The binder covers one helix of a grass (Poaceae) actin-depolymerizing factor 1, together with the loop leading into that helix and a stretch near the N-terminus. This surface mixes nonpolar and charged side chains, and the 92-residue minibinder lays two helices against it. Every structure and change in binding described here comes from a computer model judging predicted interfaces, with nothing measured.

Target sequence: MSNSASGMAVCDECKLKFLELKAKRSFRFIVFKINEKVQQVVVDRLGQPGESYDDFTACLPADECRYAVFDFDFVTDENCQKSKIFFISWAPDTSRVRSKMLYASSKDRFKRELDGIQVELQATDPSEMSMDIVKSRAL

Starting binder: SSYEREVEKSFEFFKERNPEAAREMRKLYYLARYLYLEKGRDVDDEEVQEDVLDVFRMLLKEYFGEGYSDEVEKELEKFNKYLILLMQELRQ

Co-folded model of the target and the binder:
Amino acid sequence: MSNSASGMAVCDECKLKFLELKAKRSFRFIVFKINEKVQQVVVDRLGQPGESYDDFTACLPADECRYAVFDFDFVTDENCQKSKIFFISWAPDTSRVRSKMLYASSKDRFKRELDGIQVELQATDPSEMSMDIVKSRAL
Amino acid sequence: SSYEREVEKSFEFFKERNPEAAREMRKLYYLARYLYLEKGRDVDDEEVQEDVLDVFRMLLKEYFGEGYSDEVEKELEKFNKYLILLMQELRQ
């Protein structure tokens, strides 16, 4: 969406914490939410480096939408340590129509602020973002 | 159906004035159809109707900016009317 300014504005903290995750690996994941009162995407949760993927998925509310990034580490066939930053759009079936539509319409604007996303996943329940799916998409 | 044709006329109206808005509105339209028809959201629920209309309005205001006129608002209301009628027709 090269010319779009549509969707919720992005709170500066989102950009700063994402840069910190990318540059310093200070967080394993970041969960973001739309705060309609201020019409911005804001940070909801910061995942510490020692937290697991299961800890991450447990942070996602069963009935509310979220965006998230997750820093996935792996080792290549050549024994090189690498990482890929995943962007996750969480839109559970039980969330409100308004929420689903707001997150869908704000996604491209938000992603533009997060330079370095390598893989994007859309999930309506945890089975759509299982570790098997994540591993297959990292390769 | 005649309702679907009216919806398409509204997309042509928006496309003539702001092609990017029309493209994004169409994506959101397909999502709304999916939520109504496949996920069972009640098209007769006034709160749901207002939520859907509000998101379309927000999208159009963002793309049109200062160009968001009474003419655009009127067309959005027509679009919403026929979207509701179309969803009511198709749920059967």
């Amino acid at each position: 969406m090269s010319n779009s300014a549509s969707g919720m504005a992005v709170c500066d903290e989102c950009k700063l914490k994402f840069l910190e995750l990318k540059a310093k690996r200070s967080f394993r994941f970041i969960v973001f939410k739309i705060n309609e009162k201020v019409q911005q995407v804001v940070v909801d949760r910061l995942g510490q480096p020692g937290e697991s993927y299961d800890d991450f998925t447990a942070c996602l509310p069963a009935d509310e939408c979220r965006y998230a990034v997750f820093d996935f580490d792996f080792v290549t066939d050549e024994n090189c340590q690498k990482s890929k930053i995943f962007f996750i759009s969480w839109a559970p079936d039980t969330s409100r129509v308004r929420s689903k539509m707001l997150y869908a319409s704000s996604k491209d604007r938000f992603k533009r602020e997060l330079d370095g996303i390598q893989v994007e996943l859309q999930a309506t329940d945890p089975s759509e973002m299982s570790m098997d799916i994540v591993k297959s998409r990292a390769l | 159906s005649s309702y679907e044709r009216e919806v398409e006329k509204s997309f042509e109206f928006f496309k003539e004035r702001n092609p990017e808005a029309a493209r994004e509105m169409r994506k959101l339209y397909y999502l709304a159809r999916y939520l109504y028809l496949e996920k069972g959201r009640d098209v007769d629920d006034e709160e749901v109707q207002e939520d859907v209309l509000d998101v379309f309005r927000m999208l159009l205001k963002e793309y049109f900016g200062e160009g968001y006129s009474d003419e655009v608002e009127k067309e959005l209301e027509k679009f919403n009317k026929y979207l509701i009628l179309l969803m009511q027709e198709l749920r059967q």

Each candidate is made from, and compared with, the baseline, meaning the best design so far. Residues belong to the binder unless marked as the target's.

Q: Imagine a candidate that differs from the starting design only by Asp70Glu. Asp70, in helix 4, has no lasting contact with the target. How would predicted affinity compare?

A: It is roughly unchanged, and the baseline stays. Glu70 makes no lasting contact either, so lengthening this acid probably alters little that the target encounters.

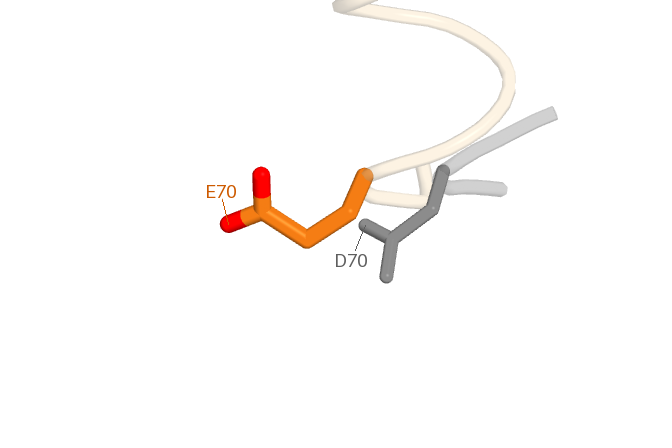
Asp70Glu, with the old side chain gray and the new one orange; target residues, blue in close-ups, are too distant to appear here. In every panel, a dashed line is a polar contact in that particular model; the discussion ignores those that don't recur across predictions.

Q: Leu31, in helix 2, rests against target Met101. Does Leu31Lys tend to improve or spoil predicted binding?

A: It tends to spoil it, and the swap is dropped. The model cannot place this candidate reliably, so its contacts are unknown. A charged lysine is presumably a poor partner for the nonpolar methionine.

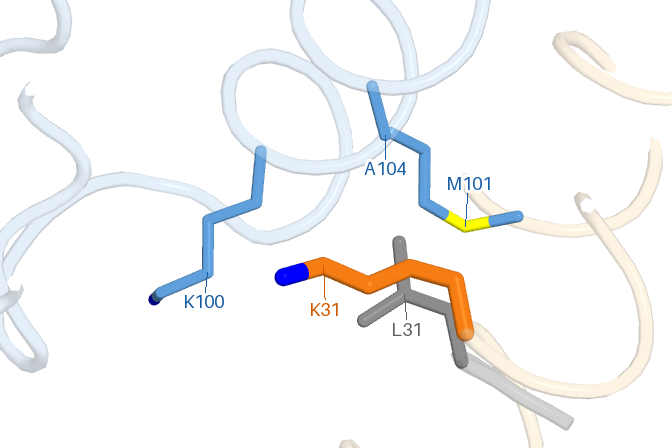
Leu31Lys with target Lys100, Met101 and Ala104.

Q: Lys39, in helix 2, lies against target Asp93 and forms a salt bridge with it, while Val72, in helix 4, has no steady target contact. Claim: Lys39Leu + Val72Ile is predicted to bind better than the baseline. Agree or disagree?

A: Agree, and both swaps enter the baseline. Leu39 gives up the salt bridge but still lies against target Asp93, and Ile72 stays out of contact. Removing a positive charge near target Lys100 may help, though this pair cannot show which swap matters.

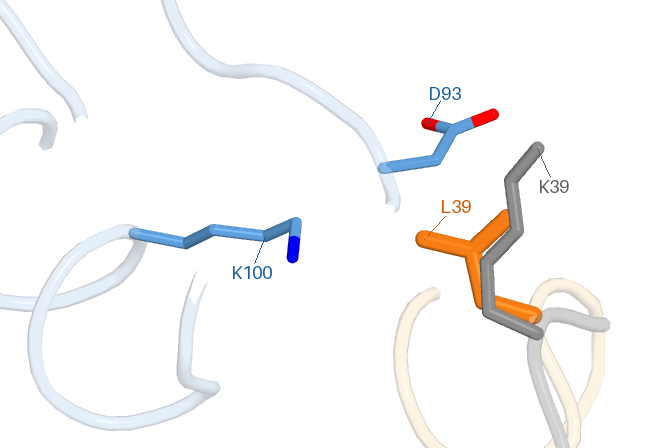
Lys39Leu with target Asp93 and Lys100.

Q: Ala32, in helix 2, grazes target Met101, and Met58, in helix 3, packs against target Leu102. Is Ala32Ser + Met58Arg expected to enhance or reduce affinity?

A: It is expected to reduce it, so neither swap is kept. Ser32 still only grazes the methionine. Arg58 leaves target Leu102, meets target Met8 and hydrogen-bonds to target Gln39, but sits near the positive target Arg98. Glu47 also loses its salt bridge to target Arg96. Charge repulsion and lost packing plausibly outweigh the new contacts.

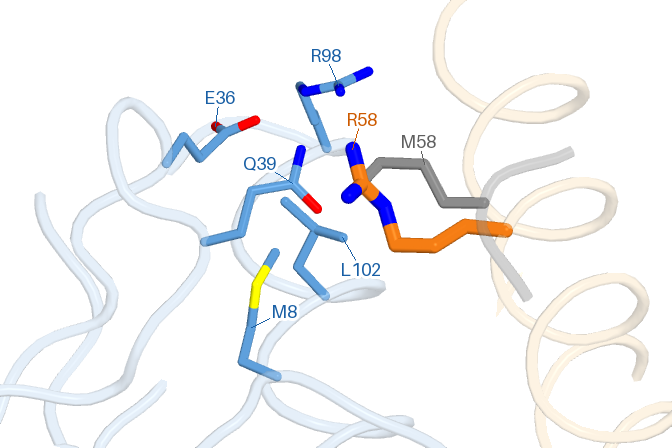
Met58Arg with target Met8, Gln39, Arg98 and Leu102.

Q: Leu39 touches target Asp93. Asp51, in helix 3, forms salt bridges with target Arg96 and Arg98 and packs against the latter. How would the predicted affinity of Leu39Lys + Asp51Glu compare with the baseline's?

A: It is far lower, and the baseline holds. Lys39 regains its salt bridge, but Glu51 bridges only to target Arg96, while still leaning on target Arg98. Leu35 also slips off target Val97. The longer acid may fit poorly between the arginines, although either swap could contribute.

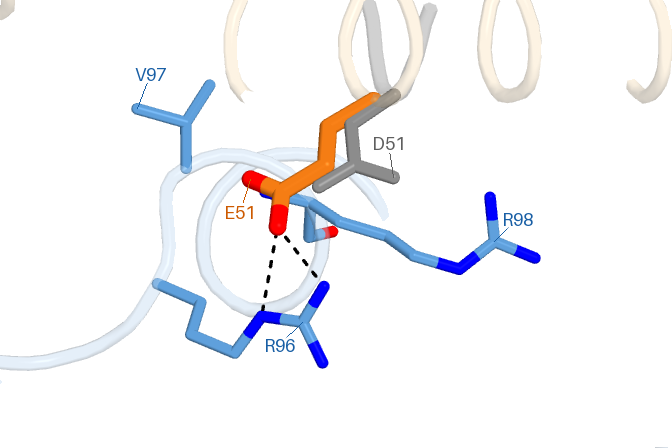
Asp51Glu with target Arg96, Val97 and Arg98.

Q: Val48, in helix 3, only brushes target Val97. Would Val48Ile improve or spoil modelled binding?

A: It improves it greatly and becomes the baseline. Ile48 packs properly against target Val97, although Val55 loses a contact with target Arg98. The extra carbon probably fills a gap between two nonpolar surfaces.

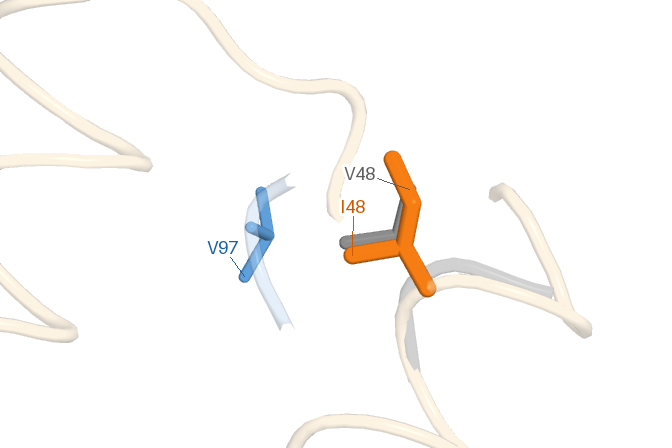
Val48Ile with target Val97.

Q: Ile48 sits against target Val97, and Asp51 now packs against and forms a salt bridge with target Arg98. Claim: the model favors Ile48Val + Asp51Glu over the baseline. Agree or disagree?

A: Disagree; predicted binding is far worse, and both swaps are discarded. No dependable pose emerges. Undoing the helpful isoleucine likely accounts for part of the fall, leaving the share of Glu51 unclear.

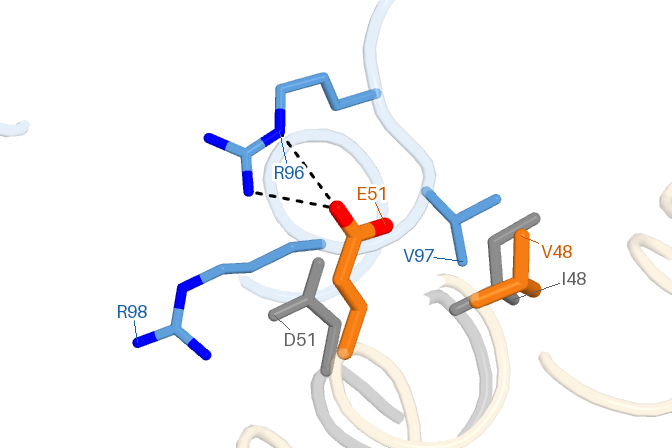
Ile48Val + Asp51Glu with target Arg96, Val97 and Arg98.

Q: In helix 3, Glu47 forms a salt bridge with target Arg96, and Met58 contacts target Leu102. Is Glu47Leu + Met58Pro expected to raise or lower affinity?

A: It is expected to lower it sharply, and the baseline stands. The model finds no convincing placement. Leucine cannot form the salt bridge, and proline, lacking a backbone amide hydrogen, tends to disrupt helices. Either could be responsible.

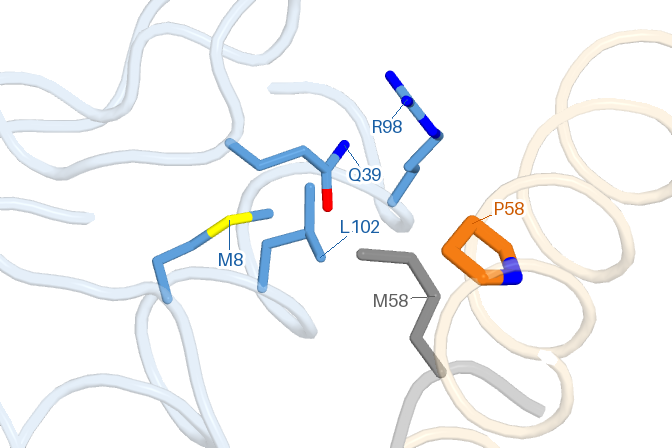
Met58Pro with target Met8, Gln39, Arg98 and Leu102.

Q: Picture the baseline with only Leu39Lys, replacing the leucine that rests on target Asp93. How would predicted affinity compare?

A: It is lower, so Leu39 stays. Here Lys39 holds no steady contact with the target, suggesting that its salt bridge is less dependable than leucine's packing. Since Ile72 is still present, this also points to Leu39 as the source of the earlier gain from that pair.

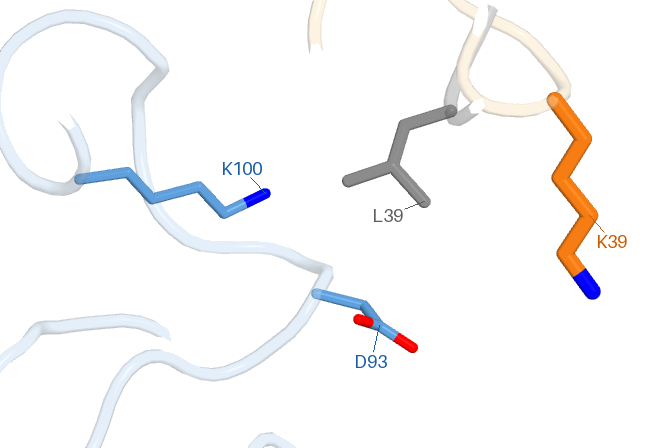
Leu39Lys with target Asp93 and Lys100.

Q: Leu31 packs against target Met101, and Leu39 against target Asp93. Does Leu31Val + Leu39Gln help or harm predicted binding?

A: It harms it, and both leucines remain. Val31 touches target Ala104 instead of the methionine, while Gln39 hydrogen-bonds to target Asp93 and Lys100. The new bonds apparently fail to make up for the leucine packing, perhaps because water competes for them. The two effects cannot be separated.

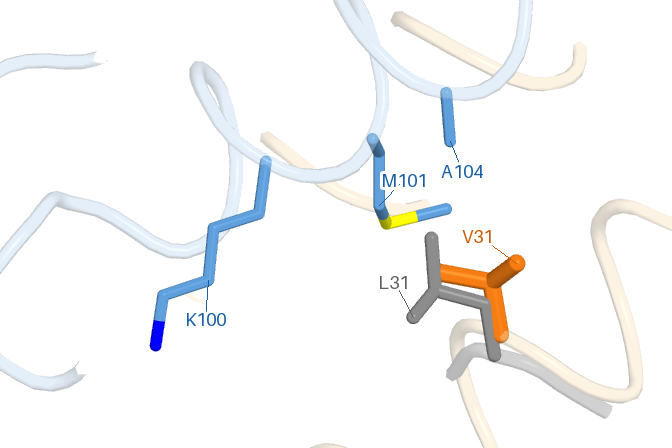
Leu31Val with target Lys100, Met101 and Ala104.

Q: Leu28, in helix 2, contacts target Met101, and Met58 contacts target Leu102. Claim: Leu28Lys + Met58Asp is a better binder in the model. Agree or disagree?

A: Disagree; it is predicted to bind much worse and is set aside. Its position on the target is uncertain. Both swaps put charges against nonpolar side chains, where shedding their surrounding water is likely costly.

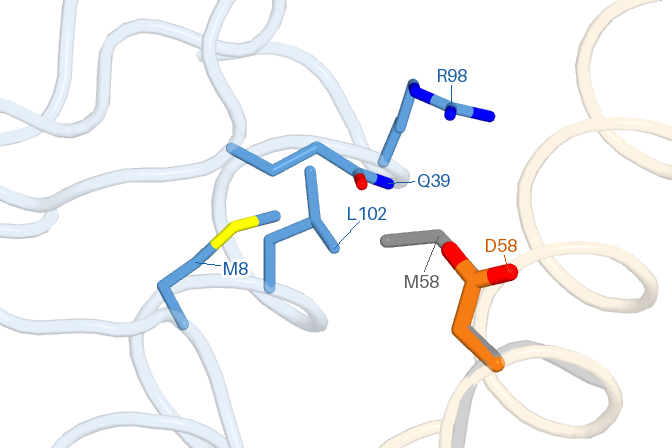
Met58Asp, laid onto the earlier design's pose, with target Met8, Gln39, Arg98 and Leu102.

Q: Asp51 pairs with target Arg98, while Asn80, in helix 4, makes no regular target contact. Is Asp51Glu + Asn80His expected to strengthen or weaken binding?

A: It is expected to weaken it greatly, so the baseline is unchanged. Glu51 still leans on target Arg98, but its salt bridge goes to target Arg96 instead. His80 remains out of contact. Glu51 is never tested alone, yet it has now accompanied three large falls, suggesting that this site needs aspartate's shorter reach.

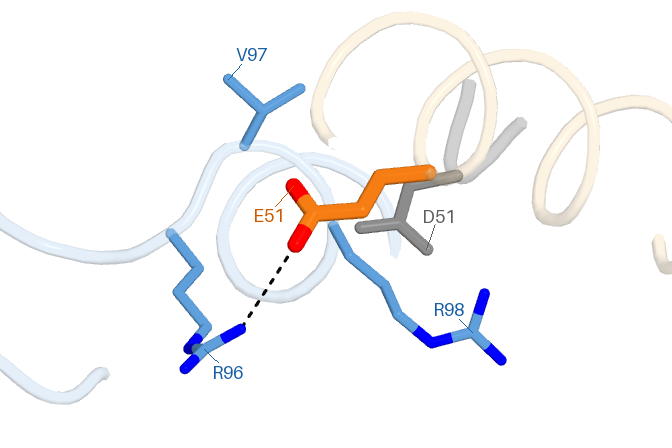
Asp51Glu with target Arg96, Val97 and Arg98.

Q: Glu47 bridges to target Arg96, and Val52, in helix 3, sits against target Met101. Where would the predicted affinity of Glu47Gln + Val52Phe fall relative to the baseline?

A: Far below it, and neither swap is kept. Neutral Gln47 hardly reaches the arginine. Phe52 contacts target Val97 and Met101, but Arg41, in a binder loop, loses its hydrogen bonds to the backbone of target Asp93 and Ser95. The bulky ring may shift the binder, compounding the lost salt bridge.

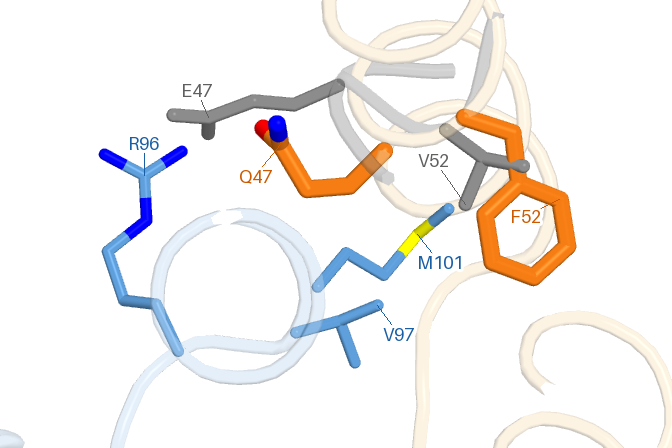
Glu47Gln + Val52Phe with target Arg96, Val97 and Met101.

Q: Val52 touches target Met101, and Asp54, also in helix 3, forms a salt bridge with target Arg98. Does Val52Leu + Asp54Glu improve or spoil computed binding?

A: It spoils it severely, and the baseline stays. With no trustworthy pose, contacts cannot explain the result. Both swaps keep their chemistry but add length, which hints at a tight fit.

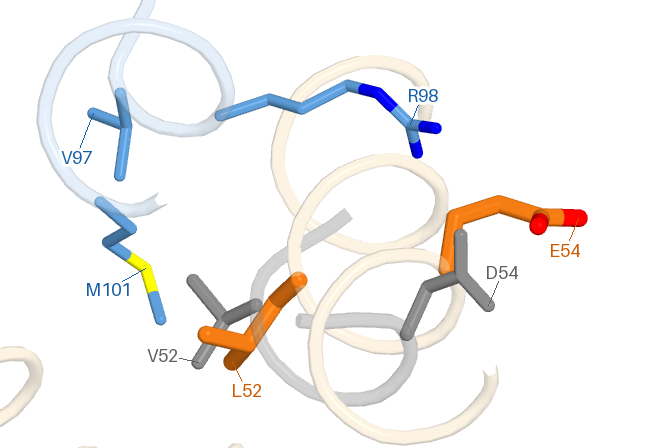
Val52Leu + Asp54Glu with target Val97, Arg98 and Met101.

Q: Leu35, in helix 2, contacts target Val97, Lys100 and Met101. Val55, in helix 3, contacts target Met101 and Leu102. Claim: Leu35Phe + Val55Ile has higher predicted affinity. Agree or disagree?

A: Disagree; it is far lower, and the pair is dropped. Phe35 loses target Val97, while Ile55 adds a contact with target Arg98. Asp51 loses its salt bridge to that arginine, and Arg41 its hydrogen bond to target Ser95. Extra bulk at either position may push these polar partners apart.

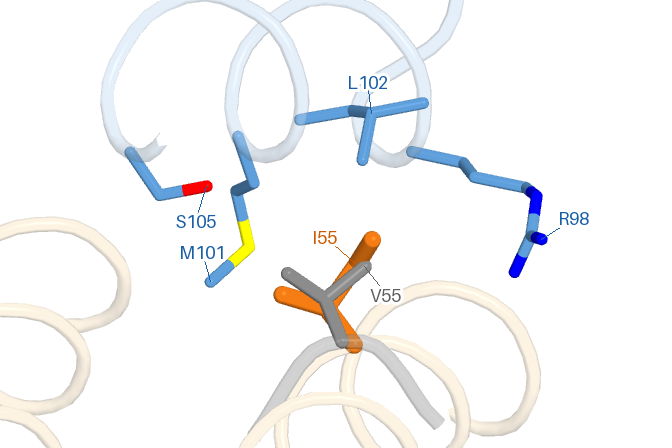
Val55Ile with target Arg98, Met101, Leu102 and Ser105.

Q: Is Val52Gly, which removes a side chain resting on target Met101, expected to enhance or reduce affinity?

A: It is expected to reduce it steeply, so Val52 stays. The model settles on no reliable pose. Glycine probably leaves a cavity and loosens the helix. Alongside the candidates carrying leucine and phenylalanine here, this suggests valine is about the size required.

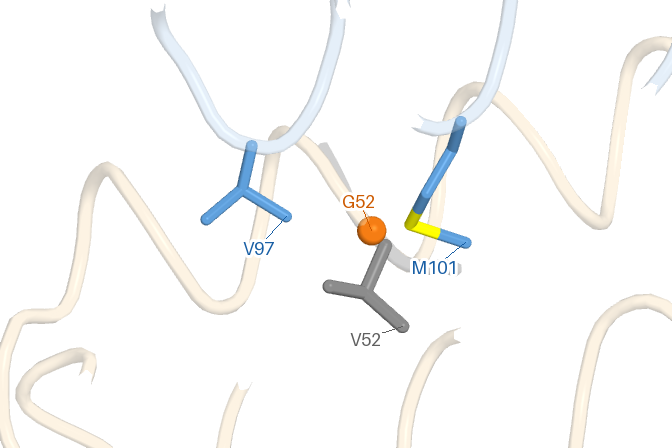
Val52Gly with target Val97 and Met101.

Q: Val7, in helix 1, has no persistent target contact. How would predicted affinity compare after Val7Ile?

A: It is about the same, and the baseline is retained. Ile7 also stays out of contact, so its extra carbon presumably has nothing on the target to pack against.

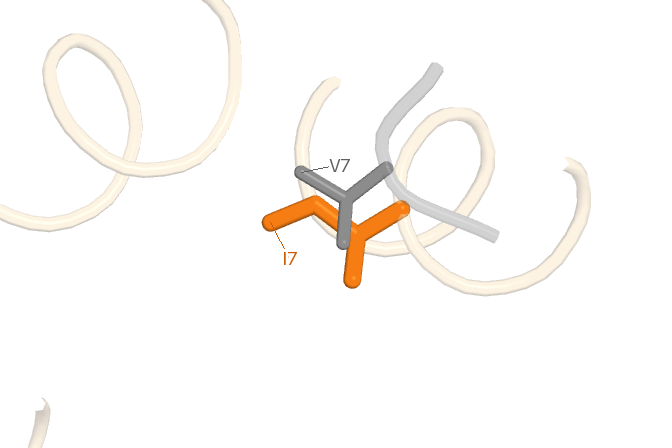
Val7Ile, with no target residue near enough to be drawn.

Q: Ala32 skims target Met101, and Glu62, in helix 3, lies against target Ser6. Would Ala32Leu + Glu62Asn improve or spoil predicted binding?

A: It improves it, and both swaps join the baseline. Leu32 packs against target Met101, and Asn62 hydrogen-bonds to the backbone of target Ala5. Met58 loses its contact with target Leu102, while Glu24 no longer sits near the like-charged target Asp108. Fuller packing, the new bond and reduced repulsion could all contribute, so neither swap earns sole credit.

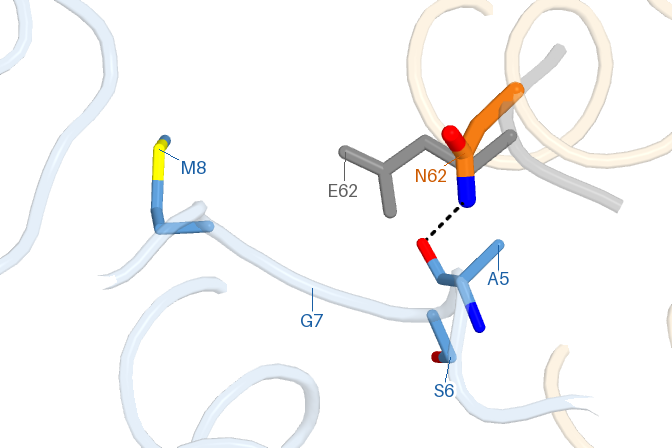
Glu62Asn with target Ala5, Ser6, Gly7 and Met8.

That candidate is the best overall. It carries Ala32Leu + Lys39Leu + Val48Ile + Glu62Asn + Val72Ile and is predicted to bind far better than the starting design, with a confidently modelled interface.

Final binder: SSYEREVEKSFEFFKERNPEAAREMRKLYYLLRYLYLELGRDVDDEEIQEDVLDVFRMLLKNYFGEGYSDEIEKELEKFNKYLILLMQELRQ

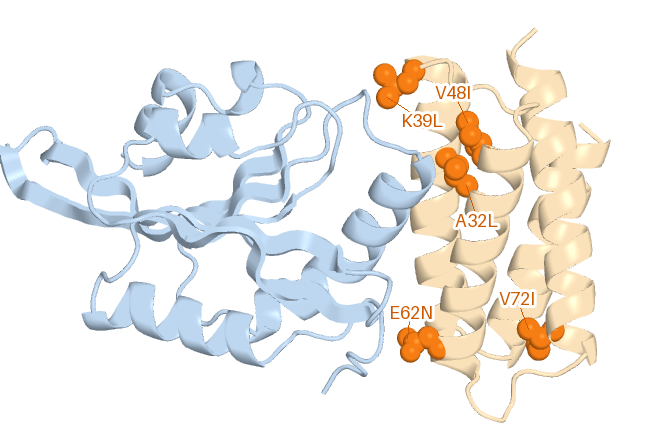
The final complex, with the target pale blue, the binder pale orange and side chains that differ from the start as orange spheres.

The predictions favor a closely fitted nonpolar core. Target Met101 is surrounded by binder Leu28, Leu31, Leu32, Val52, Val55 and Phe56, with Val55 also reaching target Leu102. Target Val97 is covered by Leu35 and Ile48, the isoleucine giving the clearest single gain.

Around this core, the model favors acids facing target Arg96 and Arg98: glutamate at binder position 47 and short aspartates at 51 and 54. At the target's loop, it prefers Leu39 to lysine against target Asp93, with Arg41 hydrogen-bonding to the backbone. Asn62 and Tyr63 meet the target's N-terminal stretch.

The predictions argue against charges at binder positions 28, 31 and 58, proline within helix 3, glycine at 52, and neutralizing Glu47 or lengthening the aspartates, though much of this evidence comes from paired swaps. Added nonpolar bulk appears useful where a side chain only grazes the target, as at 48 and perhaps 32, and is best avoided where packing is already established, as at 35, 52 and 55.